# Reading an antibody interface with ElaA, one mutation at a time

The target is ElaA, a protein from Pseudomonadota bacteria, and the sequence used here may represent just one domain. The site spans helices, strands and connecting loops, with a mix of charged, polar and hydrophobic side chains.

Target sequence: MTDWICKPHTGLTVPELYALLRLRAQVFVVEQQCCYQDLDGQDLQGATRHLLGWRDGQLAAYCRILDPAIRDGEVAIGRVITAPSARGQGLGHALIQQAMAQARLHWPGTPIYLSAQAHLRHYYGQHGFVAVTGEYLEDDIPHIGMRLDESA

The binder is an antibody Fv, made of a heavy and a light variable domain.

Starting design: VH: EVQLVQSGAEVKKPGASVKVSCKASGYTFTDYSMHWVRQAPGQGLEWIGGIYISQDKPKYRQKFQGRVTMTADTSTSTVYMELSSLRSEDTAVYYCARANSDPSSSLSLSVFDVWGQGTLVTVSS VL: DVQVTQSPSSLSASVGDRVTITCRSSQSNPIDEDPNPVSWYLHKPGKAPQLLIYETSDRASGVPDRFSGSGSGTDFTLTISSLQPEDFATYYCMQLHYPDYTFGQGTKVEIK

Here is the predicted structure of the unmutated complex.
């Protein structure tokens, strides 16, 4: 069973912060070999929240929910990760549903956005996200801007 | 009508460079990315790279990094691919292909929906 | 690099046969192992490649309904329910995976 914890950055303990950054490094830098600055200076700004999913004392899922006051007036969900050992169990879908619920709870009525790797368009589409841009490169990876369609 | 028209066949010696053009018509050129795919004799299709035209940013397959340059001229709606330090294994038909980027289209994004006619590049001594 | 492997590499068939081509990705969706969509292309010598299937199962405009696609996990199939003379060609699956567009090695369908 997954224990979901969503905290503002000011509420993270040092072990929690280390765990989420370690998982981001494991997935983006080591596994995906992305040569970009993952620690972009936004993790500890404003009312930014960190959503952690715990299984058996191990961090199994994570995303960042960026404060809309920092950029563009939209709640930006990013850094979406499942640990390799936890994949294939629907945990990523649960993570996205939790992130959307948290975004609505903390910033009601605010548009929810993510910059998706282009090959994940269908995956996020299953949660009601729709493409609002064409393809563009971000950190040399094709991306598509997507916004949650609240009309349903 | 959407069309991609490529430049004619080229014969080159090893060590030379080749520059292939792909002229687009019938759509908004800057709204799409343009990609290059080749097929060597007896081989399958191989993606070389692409250019995201509105950003003026290329992305190359790692195998070709350092030997390939892709550019776009928005005034003529033309993309160019230049491959340098040619070897005999670079003998292939080179295609340009447009990636669908229109979110209102019935097609999925990130597929190659329109292709040029191909350009044979022969590298021989 | 992500590998996209097709099977078989070639086959011989007669007009009217049911043909199935498979495509396996070495990597699934990096978030949750859901299948990434594939697209399928037909390629004849001297012609440009032609898009047949996108989003794993949707036919491109003008593609006959004898062509169908499906996928489960990292395994995807293209099925031709009743092979026609114009269907003898090489077929490629393709995925966009980080960081690249990756084609399978192709499956040549030949007349028996």

Every structure and binding change below comes from computation, and none is measured. Numbering runs sequentially along each chain. Each mutant is built on, and compared with, the best design so far, called the template.

## Light Ile31 to Leu

Q: Does predicted binding rise after light Ile31 becomes Leu?

A: No, it stays flat, and the template keeps Ile. Both side chains rest against target Leu120 and Tyr123 from CDR-L1. Leu adds contact with target Val80 but gives up a backbone hydrogen bond to target Thr82. This hydrophobic patch seems to accept either isomer.

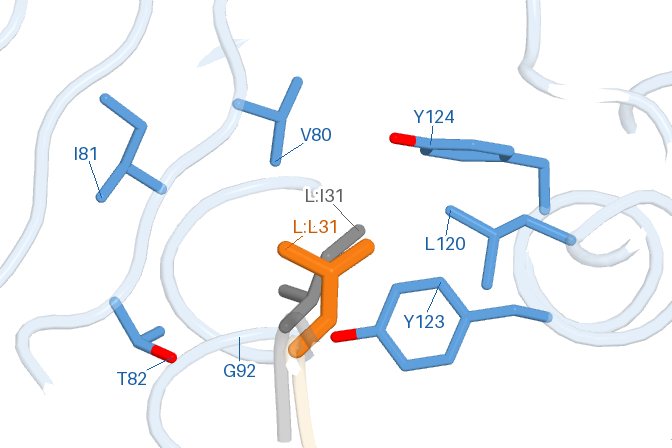
Light Ile31 to Leu near target Val80, Thr82, Leu120 and Tyr123, with the old side chain gray, the new one orange and target residues blue. Dashes in these pictures mark polar contacts in a single prediction; some don't hold up in repeat predictions, and the text doesn't count them.

## Heavy Gln55 to Tyr

Q: Is the heavy Gln55 to Tyr mutant predicted to be a stronger binder?

A: No, it is predicted to be far weaker, so Gln stays. In CDR-H2, Gln lies against target Tyr136 and Leu137 and hydrogen-bonds to the latter's backbone. An amide suits exposed strand backbone, but the mutant cannot be placed reliably on the target, so its contacts are unknown.

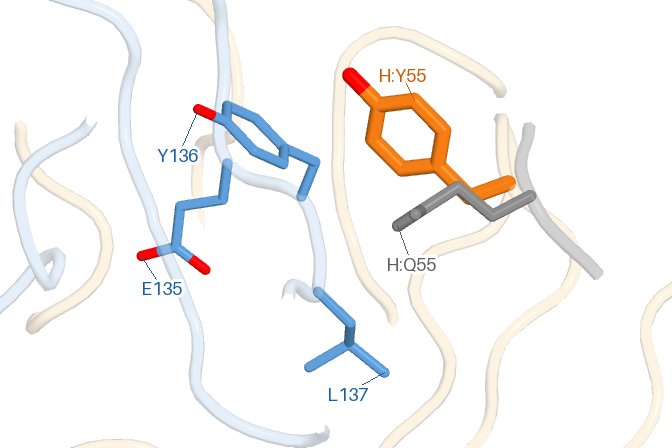
Heavy Gln55 to Tyr, laid onto the earlier design's pose, beside target Glu135, Tyr136 and Leu137.

## Heavy Leu109 to Phe

Q: Does heavy Leu109 to Phe strengthen the modelled hold on ElaA?

A: No, it stays roughly where it was, and Leu remains. This CDR-H3 residue touches target Arg121 and Ile144. The larger ring keeps both and also reaches target Ala131 and Glu135, but the extra contact brings no evident benefit.

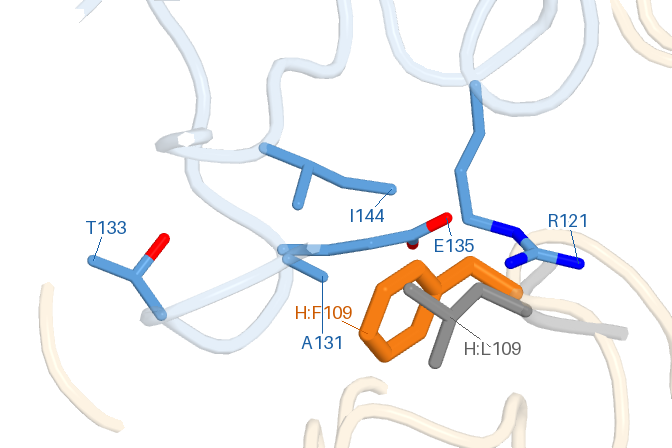
Heavy Leu109 to Phe among target Arg121, Ala131, Glu135 and Ile144.

## Light Pro99 to Ser

Q: Does computed binding rise after light Pro99 becomes Ser?

A: Yes, it rises sharply, and this mutant becomes the template. In CDR-L3, Pro only grazes target Pro142, and Ser only grazes target Asp140, Ile141 and Pro142. Elsewhere, light Asn29 and Ile31 gain packing while light Tyr98 loses some. These contacts hardly explain so large a gain. Removing proline's backbone constraint may let the loop settle better.

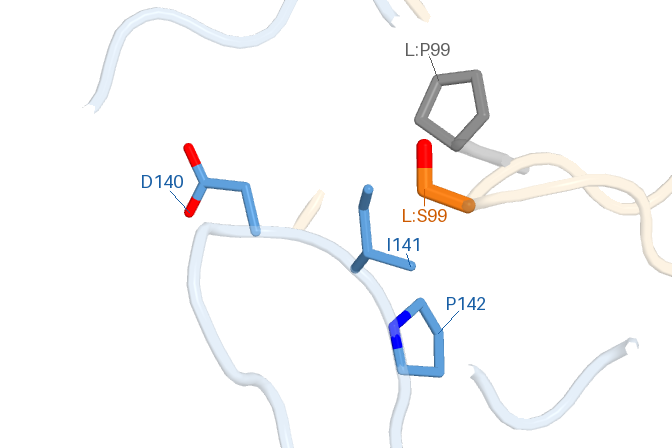
Light Pro99 to Ser beside target Asp140, Ile141 and Pro142.

## Light Glu33 to Tyr

Q: Is the light Glu33 to Tyr mutant expected to bind more strongly?

A: No, it is expected to bind about as well, and Glu stays. Both residues lean on target Arg87 and Gly88 from CDR-L1. Despite the neighbouring arginine, a negative charge seems unnecessary here.

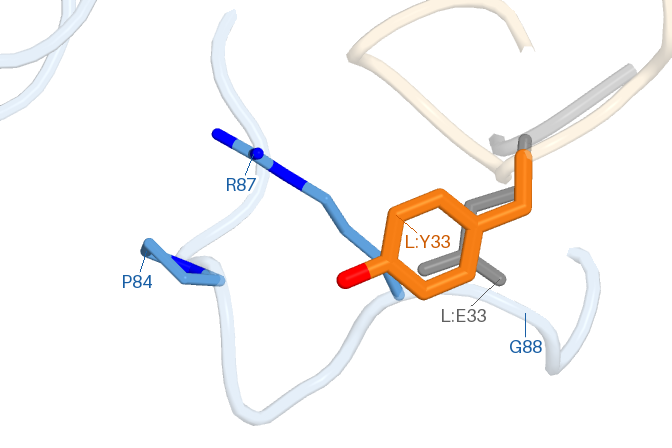
Light Glu33 to Tyr near target Pro84, Arg87 and Gly88.

## Heavy Ser33 to Val

Q: Does heavy Ser33 to Val tighten the predicted grip on the target?

A: Yes, predicted binding strengthens, and Val joins the template. Ser, in CDR-H1, makes no consistent target contact, while Val just brushes target Glu135. Heavy Tyr52 now meets target Tyr136, and light Ser99 settles against target Pro142. The branched side chain may act mainly by positioning its neighbours.

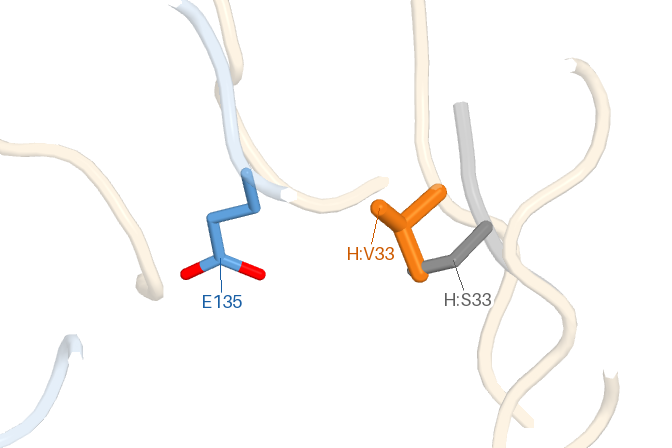
Heavy Ser33 to Val beside target Glu135.

## Light Glu33 to Val

Q: Does modelled binding rise after light Glu33 becomes Val?

A: No, it falls, so the template keeps Glu. Val leaves target Arg87 and Gly88 for target Gly92, His93 and Tyr123. Some new contacts form, but the hydrogen bonds from light Ile31 to target Thr82 and from light Asp34 to target His93 disappear. Unlike Tyr, the short, branched Val appears to rearrange the loop.

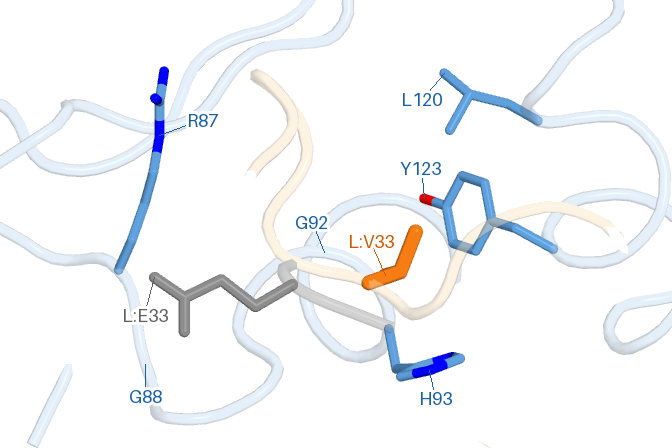
Light Glu33 to Val with target Arg87, Gly88, Gly92, His93 and Tyr123.

## Light His97 to Tyr

Q: Is the light His97 to Tyr mutant a stronger binder in the model?

A: No, predicted binding is about the same, and His stays. This CDR-L3 position goes from skimming target His119 to resting against it, while light Glu33 loses contact with target Arg87. The two changes may offset each other.

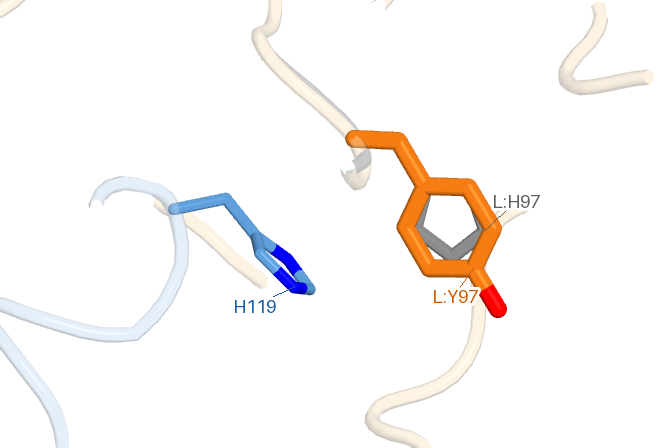
Light His97 to Tyr next to target His119.

## Heavy Gln55 to Gly

Q: Does heavy Gln55 to Gly strengthen the computed hold on ElaA?

A: No, the hold weakens, and Gln remains. Without a side chain, the position loses its packing against target Tyr136 and Leu137 and its hydrogen bond to the target backbone. Glycine may also loosen the loop.

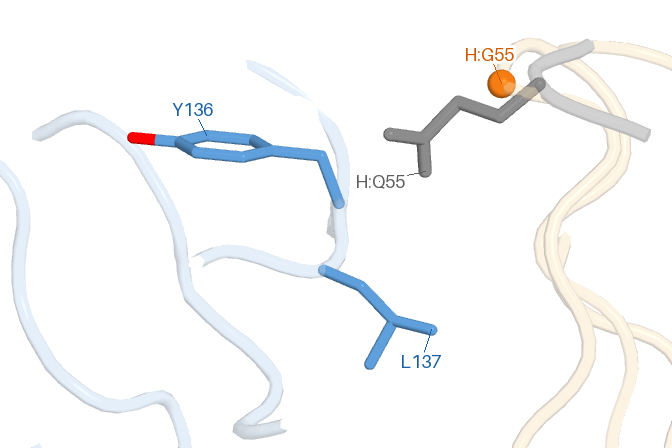
Heavy Gln55 to Gly beside target Tyr136 and Leu137.

## Light Asn29 to Ser

Q: Does predicted binding rise after light Asn29 becomes Ser?

A: No, it falls, so Asn is kept. Asn sits against target Leu120, whereas the shorter Ser scarcely reaches target Leu120 and Tyr123. Light Ile31 also loses contact with target Val80, and light Asn36 with target His119, suggesting that Asn helps seat CDR-L1.

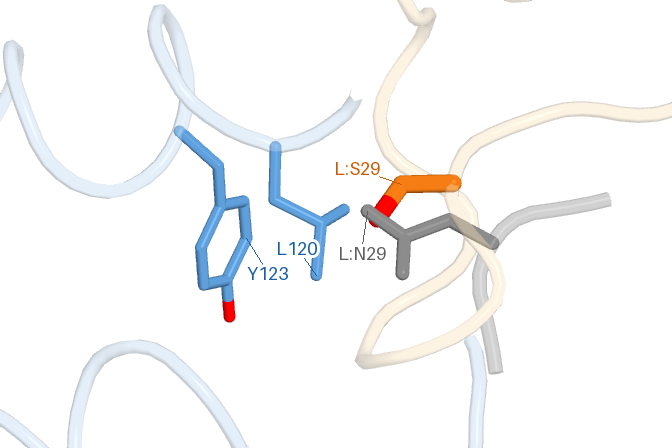
Light Asn29 to Ser near target Leu120 and Tyr123.

## Light Asp34 to Leu

Q: Is the light Asp34 to Leu mutant predicted to bind more tightly?

A: No, it comes out much weaker, and Asp stays. In CDR-L1, Asp hydrogen-bonds to target His93 and touches target Tyr123. Leu holds neither contact. Its side chain cannot hydrogen-bond, which probably makes it a poor partner for this histidine.

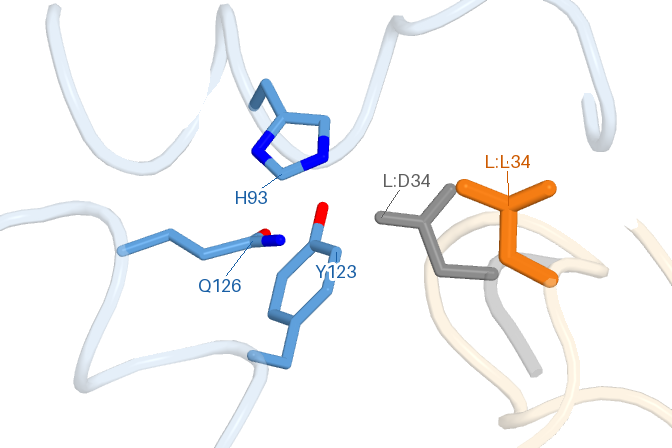
Light Asp34 to Leu with target His93, Tyr123 and Gln126.

## Heavy Gln55 to Met

Q: Does heavy Gln55 to Met strengthen the modelled grip?

A: No, the grip weakens, and the template is unchanged. Met is similar in length and still lies against target Tyr136 and Leu137, but the hydrogen bond to the target backbone is gone. That points to the amide itself as valuable.

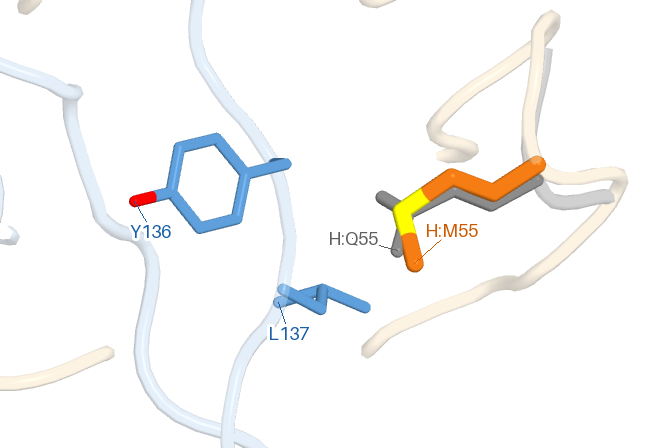
Heavy Gln55 to Met beside target Tyr136 and Leu137.

## Light Asp34 to Arg

Q: Does computed binding rise after light Asp34 becomes Arg?

A: No, it falls, and Asp is retained. Arg still hydrogen-bonds to target His93 but loses contact with target Tyr123. Keeping that bond may explain why it costs less than Leu, while only the compact Asp manages both contacts.

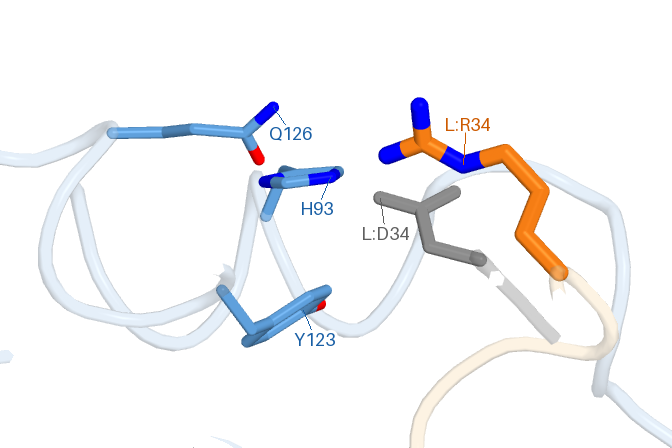
Light Asp34 to Arg with target His93, Tyr123 and Gln126.

## Heavy Ser110 to Lys

Q: Is the heavy Ser110 to Lys mutant expected to be a stronger binder?

A: No, it is expected to be weaker, so Ser stays. Ser hydrogen-bonds to target Glu135 from CDR-H3. Lys offers a complementary charge yet finds no lasting target contact, perhaps because it is too long. Light Pro37 and Glu55 also lose their contacts with target His122.

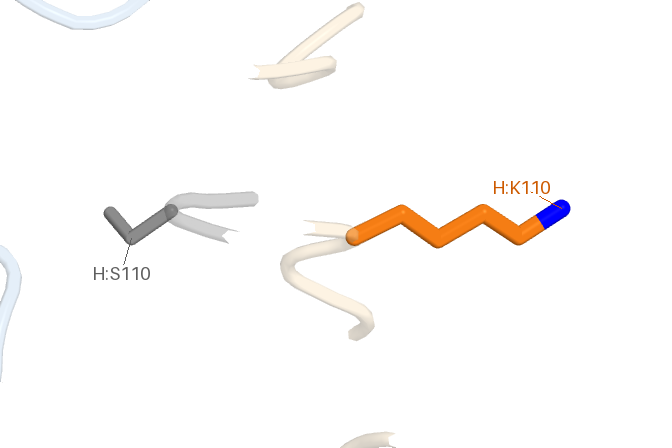
Heavy Ser110 to Lys, with the old binder laid onto the new pose and no target residue close enough to draw.

## Heavy Ala99 to Leu

Q: Does heavy Ala99 to Leu strengthen the predicted hold on the target?

A: Yes, it strengthens, and Leu enters the template. Ala, in CDR-H3, has no stable target contact, but Leu reaches target Glu135. Heavy Tyr52 and light Tyr101 gain hydrogen bonds to that glutamate, though heavy Ser101 loses one to its backbone. Leu may fill a gap and steady the glutamate between its polar partners.

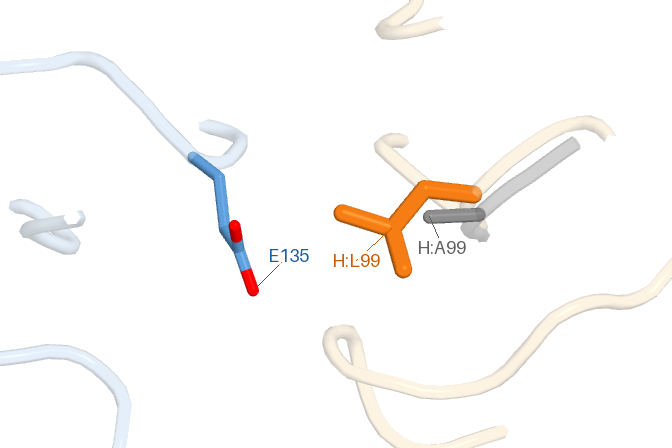
Heavy Ala99 to Leu next to target Glu135.

## Heavy Gln55 to Tyr, on the current template

Q: Does modelled binding rise when heavy Gln55 becomes Tyr in this background?

A: No, it falls, and Gln stays. Tyr touches target Tyr136 but loses both the packing and the hydrogen bond with target Leu137. Heavy Tyr52 also slips off target Pro142. Like Gly and Met, Tyr seems unable to replace the amide.

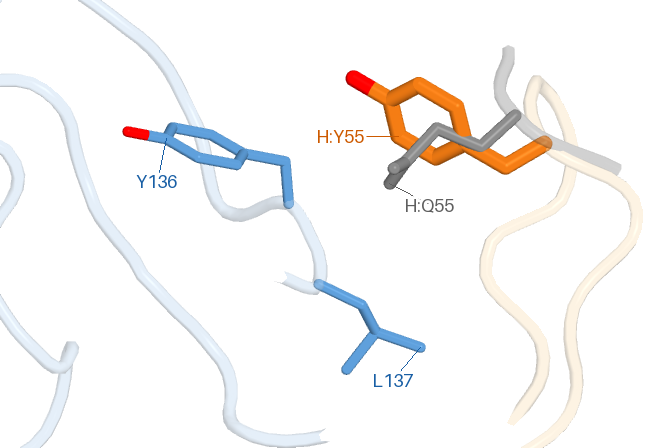
Heavy Gln55 to Tyr beside target Tyr136 and Leu137.

## Heavy Tyr52 to Leu

Q: Is the heavy Tyr52 to Leu mutant predicted to be a stronger binder?

A: No, it is predicted to be far weaker, and Tyr remains. This CDR-H2 tyrosine hydrogen-bonds to target Glu135 and lies across it and target Tyr136, Leu137 and Pro142. Leu keeps only target Tyr136 and Leu137, and heavy Gln55, Lys59 and Leu99 lose contacts too. The ring and hydroxyl together appear to organize this patch.

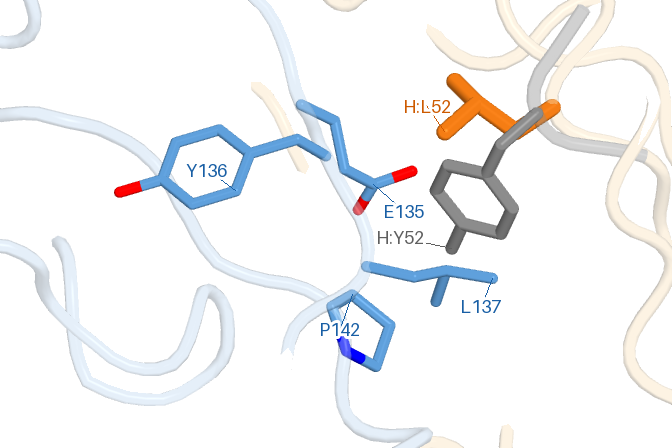
Heavy Tyr52 to Leu among target Glu135, Tyr136, Leu137 and Pro142.

## The final design

The best design of the series carries light Pro99 to Ser, heavy Ser33 to Val and heavy Ala99 to Leu. It is predicted to bind far better than the start, and its interface is modelled with confidence.

Final design: VH: EVQLVQSGAEVKKPGASVKVSCKASGYTFTDYVMHWVRQAPGQGLEWIGGIYISQDKPKYRQKFQGRVTMTADTSTSTVYMELSSLRSEDTAVYYCARLNSDPSSSLSLSVFDVWGQGTLVTVSS VL: DVQVTQSPSSLSASVGDRVTITCRSSQSNPIDEDPNPVSWYLHKPGKAPQLLIYETSDRASGVPDRFSGSGSGTDFTLTISSLQPEDFATYYCMQLHYSDYTFGQGTKVEIK

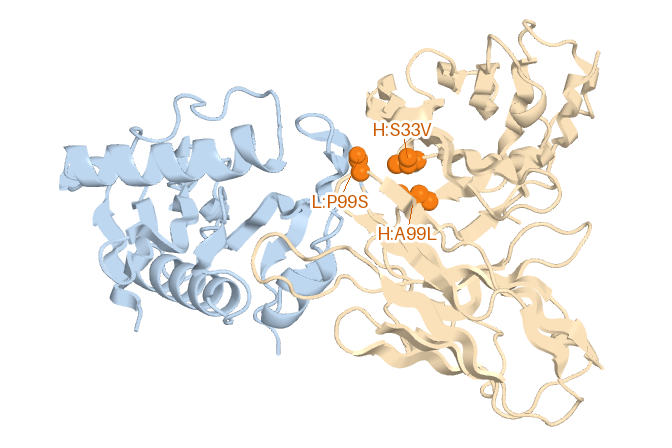
The whole final complex, with the target pale blue, the binder pale orange and the side chains that differ from the start as orange spheres.

## What ElaA wants from a binder

The predictions favor surrounding target Glu135 with neutral hydrogen-bond donors and snug packing. Heavy Tyr52, heavy Ser110 and light Tyr101 supply hydroxyls, with hydrophobic heavy Leu99 and Val33 alongside. Nearby, they favor an amide at heavy Gln55 for the backbone of target Leu137, and Ser over Pro at light position 99.

On the helical side, they favor a well-seated CDR-L1: light Asn29 against target Leu120, Ile or Leu at light position 31, and compact light Asp34 meeting target His93 and Tyr123. Light position 33 accepts Glu or Tyr. Salt bridges from heavy Lys59 to target Asp140 and from light Glu55 to target Arg121 also appear in the model, though no mutant tests them.

The predictions argue against replacing the hydrogen-bonding side chains at heavy Tyr52, Gln55 and Ser110 or light Asp34, shortening light Asn29, or putting Val at light position 33. Larger rings at heavy Leu109 and light His97 add contact without improving predicted binding, so extra bulk seems most useful where it supports polar interactions.